Researcher: How does a small binder cover a patch of leucines and valines while satisfying the polar groups around it? The target is a helix-turn-helix transcriptional regulator from Cyanobacteriota, and the binder has 66 residues.

Target: MNTQAIQFNGVLLQGVVEGLMDGVLILNAQGELVHSNCYGRLLCAQLAVDKSKSNLVPKEIRRVCQAVLDSCELYPNQPIVIESEIITEPSTSFRIRAVKLTLDSFENPCILVTLENHDQYAESFAIAEVNKYDLTPREADVWLLRRADYSYQEIADELRITLNTVKKHLKNIYAKIKFYQLKQEFLEAN

Starting binder: DDDEDESSSFFEFSAARLVKIIVAVLALQFGSSELGVTKKDVIEYLRSRRNNSPAVEAFIEALEKQ

Backbone model:
Amino acid sequence: MNTQAIQFNGVLLQGVVEGLMDGVLILNAQGELVHSNCYGRLLCAQLAVDKSKSNLVPKEIRRVCQAVLDSCELYPNQPIVIESEIITEPSTSFRIRAVKLTLDSFENPCILVTLENHDQYAESFAIAEVNKYDLTPREADVWLLRRADYSYQEIADELRITLNTVKKHLKNIYAKIKFYQLKQEFLEAN
Amino acid sequence: DDDEDESSSFFEFSAARLVKIIVAVLALQFGSSELGVTKKDVIEYLRSRRNNSPAVEAFIEALEKQ
Repeated sequence: MNTQAIQFNGVLLQGVVEGLMDGVLILNAQGELVHSNCYGRLLCAQLAVDKSKSNLVPKEIRRVCQAVLDSCELYPNQPIVIESEIITEPSTSFRIRAVKLTLDSFENPCILVTLENHDQYAESFAIAEVNKYDLTPREADVWLLRRADYSYQEIADELRITLNTVKKHLKNIYAKIKFYQLKQEFLEAN
Repeated sequence: DDDEDESSSFFEFSAARLVKIIVAVLALQFGSSELGVTKKDVIEYLRSRRNNSPAVEAFIEALEKQ
């Protein structure tokens, strides 16, 4: 969408963001919340373990943000959308989508997170990703641990491989994710 | 004590930043890049939501005038 030709009142635009039916969160590279809309705040409050500190970003969302940061480090010029899912009740799930967002050319990138209410699904999201992106068995091992919030070094120790090997696997994983996303965009355009 | 804190400016975004946020959100919803999101796609998406606020309706009208 071409934004250069659009001139909108800032109050109007703030109202649009606030009224979107999906939860919106914007985090900085340190995982700190910079902005949120109404639905985003409600969902974070619902996910809070300690109700007295409900303004903290839930760790499930922080994990997705870390995966975005990983992708930016490995592929700095190729924004990759990271998806995840949170199940809050037996019958309720939320789809998390996150991607790098650059608001000004002179600032460090932020992370945009969207939260969409979704029906409960039977299979694990992480296992679905292994199949969806056609990950090799070793890539799957690395990916499942990374998504469980293991550091690169912790993955290396757990799988008894080198740190460089972990990095190589993650690079291949993110390339497969990006290839899948580009293929989907091509199919929709045609 | 009266509120000396102008903290509202900390969370305040310029119109340009707000447009970038809106386009990026909609690109995620369409499963495509921001370059693949058209003005028509934005209008159709927002109208498909039955609970549009007055701000969203005004935004749709402004886009249609473009």

Modeller: Every structure and outcome here is computed, not measured. Each mutant is compared with the reference, the best design so far. Changes are always in the binder, and the residues they contact are the target's.

Researcher: In the first helix, Leu18 rests on Leu13 and Gln14, and Val25 on Val24, Leu112 and Thr114. Is L18S/V25E predicted to attach better?

Modeller: No, far less well. No reliable pose emerges. Stripping hydrophobic contact and burying a carboxylate could each be responsible.

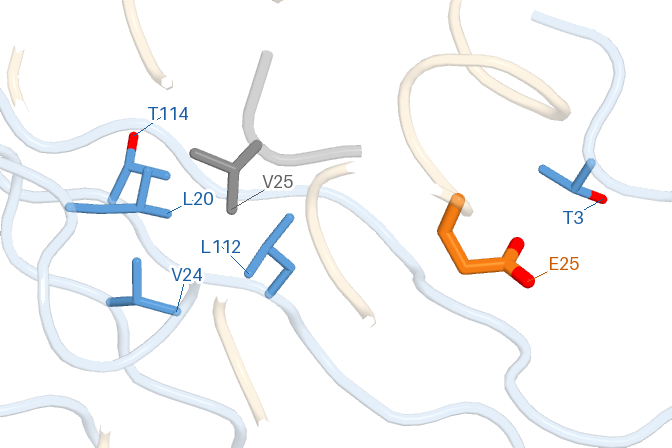
V25E overlaid on the earlier pose near target Val24, Leu112 and Thr114, with the old side chain gray, the new orange and target residues blue. Throughout, dashed lines are the polar contacts of just the one model drawn; the text counts only contacts that most of the models share.

Researcher: Loop residue Phe13 contacts Ile26, Val34, His35 and Leu103, while terminal Gln66 contacts Ile6. Is F13L/Q66L predicted to bind worse?

Modeller: No, it is equivalent, so the reference stays. Leu13 keeps only His35, and Leu66 meets Phe8. The ring seems dispensable, unless the new contact compensates.

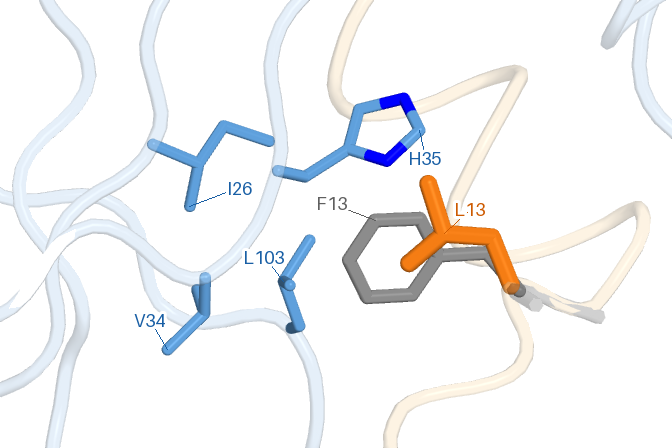
F13L with target Ile26, Val34, His35 and Leu103.

Researcher: Besides Phe13's contacts, Ile22 covers Val16 and Val17, Gln29 hydrogen-bonds to Asp22, and Ala58 grazes Leu12. What is expected of F13V/I22T/Q29N/A58L?

Modeller: Probably much diminished binding, with no dependable pose. Threonine puts a hydroxyl against valines and asparagine may fall short of Asp22, but neither is isolated.

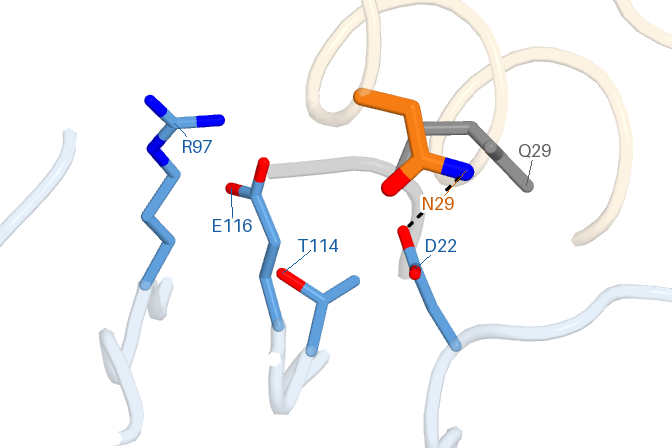
Q29N with target Asp22, Arg97, Thr114 and Glu116.

Researcher: Arg17 lies against Leu103 and forms salt bridges with Asp104 and Glu107. Is R17Y a predicted improvement?

Modeller: No, it's on par. Tyr17 keeps Leu103 and hydrogen-bonds to His35, apparently offsetting the lost salt bridges.

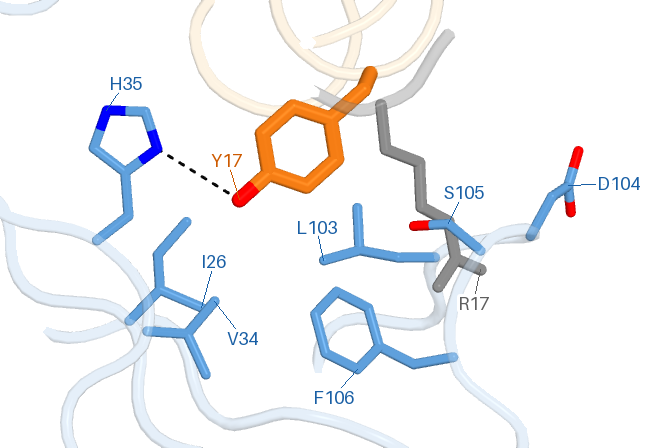
R17Y with target His35, Leu103 and Asp104.

Researcher: Back to Val25, against Val24, Leu112 and Thr114. Does V25T attach better in the model?

Modeller: Yes, and it becomes the reference. Thr25 retains only Thr114, while binder Asn51 gains a hydrogen bond to the Gly19 backbone. A neutral hydroxyl may suit this partly polar spot, though the contacts don't establish why.

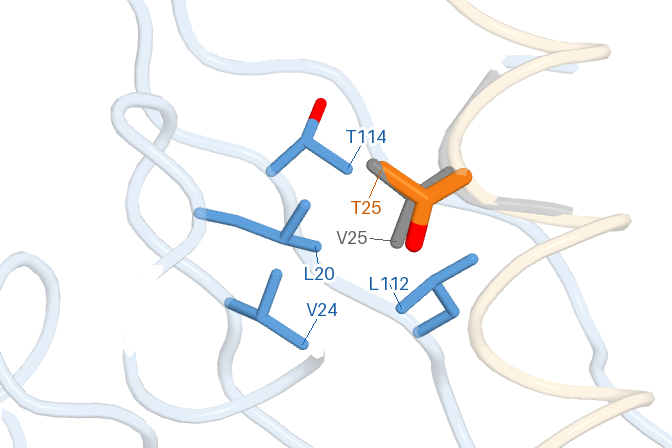
V25T with target Leu20, Val24, Leu112 and Thr114.

Researcher: Phe13 now touches Ile26, His35 and Leu103; Arg17, Leu103 and Asp104; Lys20, Leu101 and Leu103; and Asn51, Gly19 and Met21. Is F13L/R17E/K20R/N51Q expected to bind worse?

Modeller: No, better, and all these changes carry forward. Glu17 hydrogen-bonds to Ser105 and the backbone of Asp104 and Ser105. Arg20 bonds to the Thr102 backbone, and Gln51 to that of Met21. Leu13 keeps His35, and binder Phe10 gains packing. Satisfying the target's loop backbone plausibly helps, but no single change earns the credit.

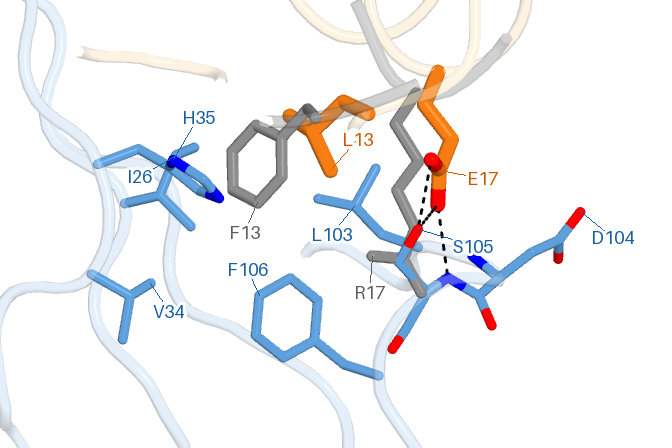
R17E and F13L with target His35, Leu103, Asp104 and Ser105.

Researcher: Phe10 nestles among Val17, Val24, His35, Ser36 and Asn37. Thr25 touches Thr114, Ser33 brushes Glu185, and Ala55 sits on Gly15 and Val16. What is expected of F10H/T25E/S33R/A55V?

Modeller: Probably much diminished binding, and no trustworthy pose. Glutamate at 25 is again a suspect, though histidine's polarity or valine's bulk could also matter.

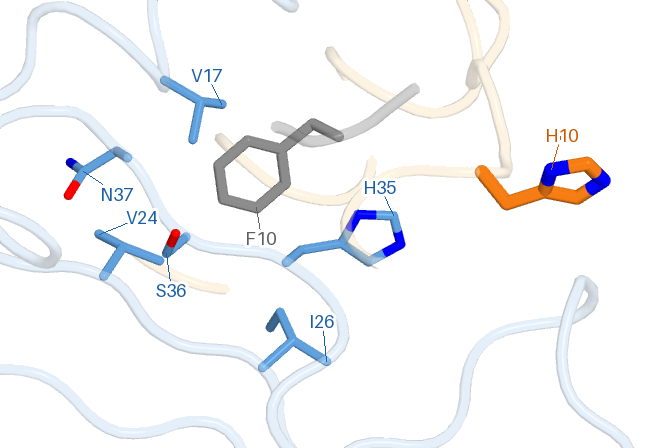
F10H overlaid on the earlier pose near target Val17, Val24 and His35.

Researcher: Val19 contacts Thr3 and Leu13, while loop residue Arg50 has no steady partner. Is V19L/R50A a predicted improvement?

Modeller: Yes, giving a new reference. Leu19 keeps Thr3 and Ala50 settles on Leu20. Binder Gln29 gains a hydrogen bond to Thr114, and binder Arg49 a backbone bond to Met21. Alanine may let the loop sit closer.

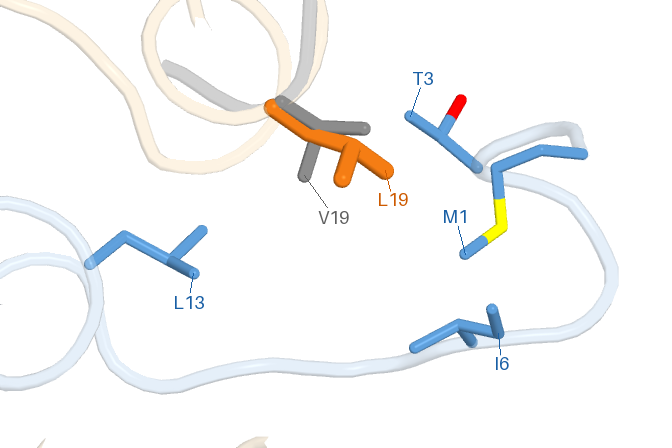
V19L with target Met1, Thr3, Ile6 and Leu13.

Researcher: Ala16, in the first helix, makes no lasting contact. Is A16K predicted to attach better?

Modeller: No, about as before. Lys16 only skims Gln4, probably staying mostly in solvent.

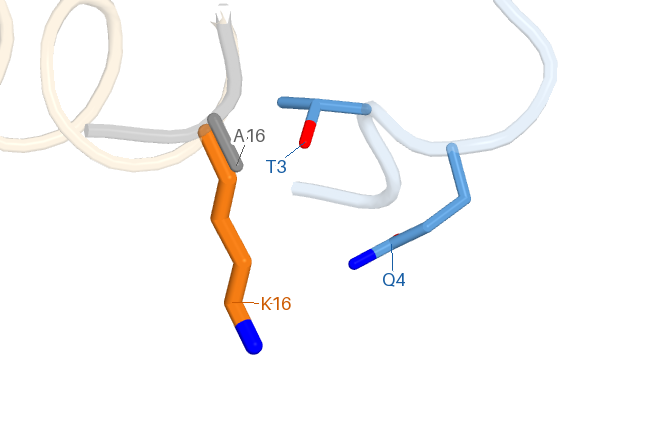
A16K with target Thr3 and Gln4.

Researcher: Is A16Q, at that same free position, expected to bind worse?

Modeller: No, it is equivalent. Gln16 also skims Gln4, and binder Gln29 loses its bonds to Asp22 and Arg97 without evident cost. Alanine stays.

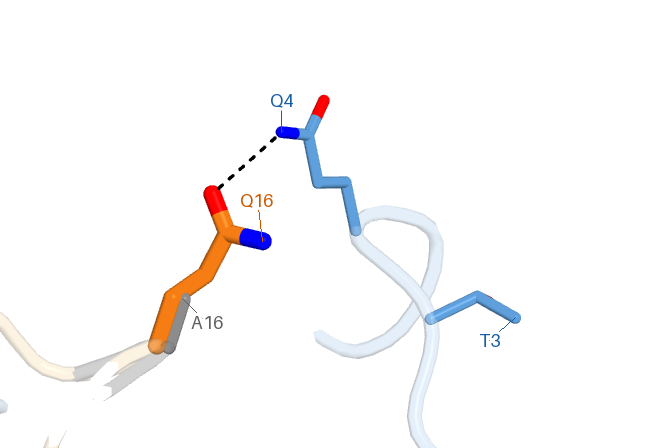
A16Q with target Thr3 and Gln4.

Researcher: Ala50 touches Leu20, and Gln51 lies on Gly19, bonded backbone to backbone. What is expected of A50R/Q51E?

Modeller: Probably diminished binding, so it is dropped. Neither new residue holds a contact, and the bonds to Thr114 and Met21 gained with V19L/R50A disappear. This loop seems better without the added charges.

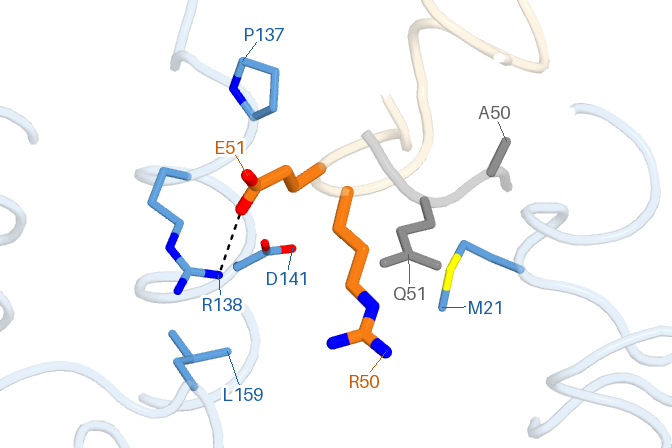
Q51E and A50R, with the old binder overlaid on the new pose, near target Met21, Pro137, Arg138, Asp141 and Leu159.

Researcher: Phe11's backbone hydrogen-bonds to Gln14, and Ala55, in the third helix, sits on Gly15. Is F11R/A55D a predicted improvement?

Modeller: No, a large step backward. Arg11 merely grazes Ser105 and Phe106, Asp55 presses against Leu12 and Gly15, and binder Thr25 and Gln29 lose Thr114. Desolvating aspartate there is probably costly, though Arg11 may contribute.

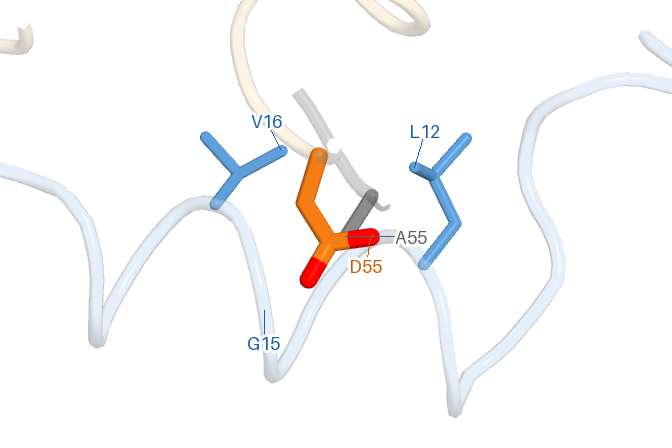
A55D with target Leu12, Gly15 and Val16.

Researcher: Ala24 just reaches Leu101 and Leu112, while Phe59 covers Phe8, Leu13 and Val16. Does A24Y/F59M attach better in the model?

Modeller: No, about as before. Tyr24 leans on Leu101, and Met59 keeps phenylalanine's partners, suggesting that hydrophobic bulk suffices.

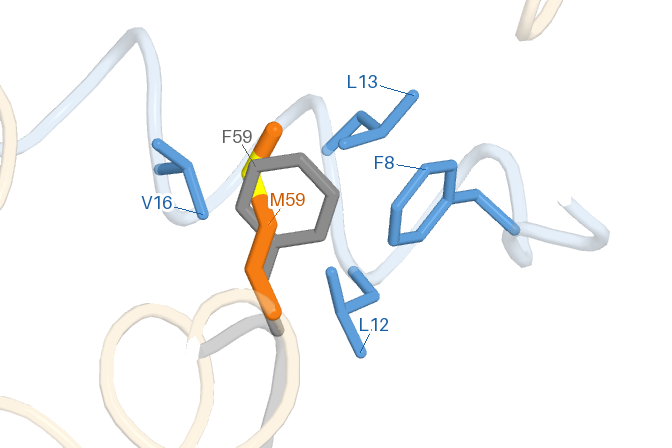
F59M with target Phe8, Leu12, Leu13 and Val16.

Researcher: Ser8's backbone bonds to Arg41, and Phe59 still covers that patch. Is S8E/F59Y predicted to bind worse?

Modeller: No, it is equivalent, and the reference stands. Glu8 has no steady partner, while Tyr59 preserves the packing, presumably through its ring.

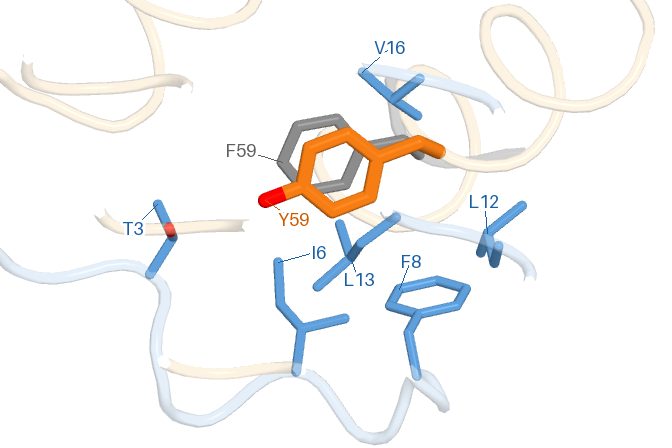
F59Y with target Phe8, Leu12, Leu13 and Val16.

Researcher: Lys39, in the second helix, hardly touches Met1, and Glu57, in the third, has no regular contact. What is expected of K39P/E57R?

Modeller: Probably improved binding, making this the reference. Neither new residue holds on to the target, so contacts don't explain the gain. An effect on the binder's fold or charge is possible.

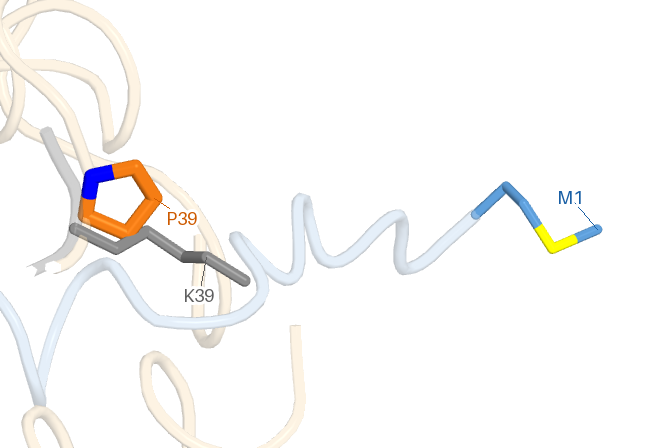
K39P with target Met1.

Researcher: Asp3 has no steady partner, Tyr45 hydrogen-bonds to Asp22, Gln51 lies on Gly19, and Ala55 on Gly15. Is D3T/Y45I/Q51L/A55F a predicted improvement?

Modeller: No, a large step backward. Thr3 and Ile45 make no lasting contact, although Leu51 adds Met21 and Phe55 adds Leu12. Losing tyrosine's hydrogen bond or wedging a ring against Gly15 may outweigh that packing.

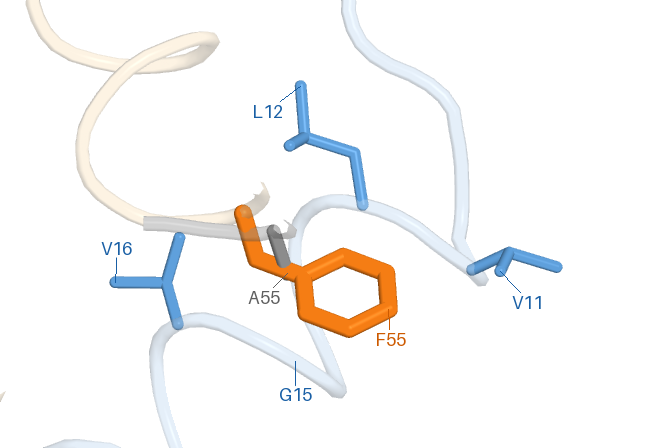
A55F with target Val11, Leu12, Gly15 and Val16.

Researcher: Which design comes out best?

Modeller: The one combining V25T, F13L/R17E/K20R/N51Q, V19L/R50A and K39P/E57R. It is predicted to bind far better than the start, with a confidently modelled interface.

Final binder: DDDEDESSSFFELSAAELLRIIVATLALQFGSSELGVTPKDVIEYLRSRAQNSPAVRAFIEALEKQ

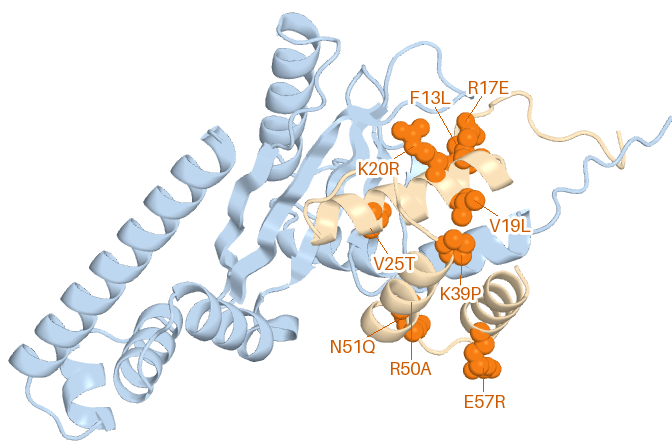
The final complex, with the target pale blue, the binder pale orange and side chains that differ from the start as orange spheres.

Researcher: What does this target want from a binder?

Modeller: The predictions favor a hydrophobic centre. Binder Leu18, Ile22, Leu46 and Phe59 cover the target helix around Leu13 and Val16, while binder Ile21 and Leu28 cover its strands. Methionine or tyrosine also appears acceptable at 59.

Around that centre, they favor hydrogen bonding: binder Glu17 and Arg20 to the target loop from Thr102 to Ser105, and binder Gln29, Tyr45 and Arg49 around target Asp22. Binder position 25 suits neutral threonine, and 50 and 55 appear to suit alanine.

They disfavor glutamate at binder position 25, charges at 50 and 51 together, and anything larger than alanine at 55, facing target Gly15. Each of those warnings is an inference from mutants carrying several changes.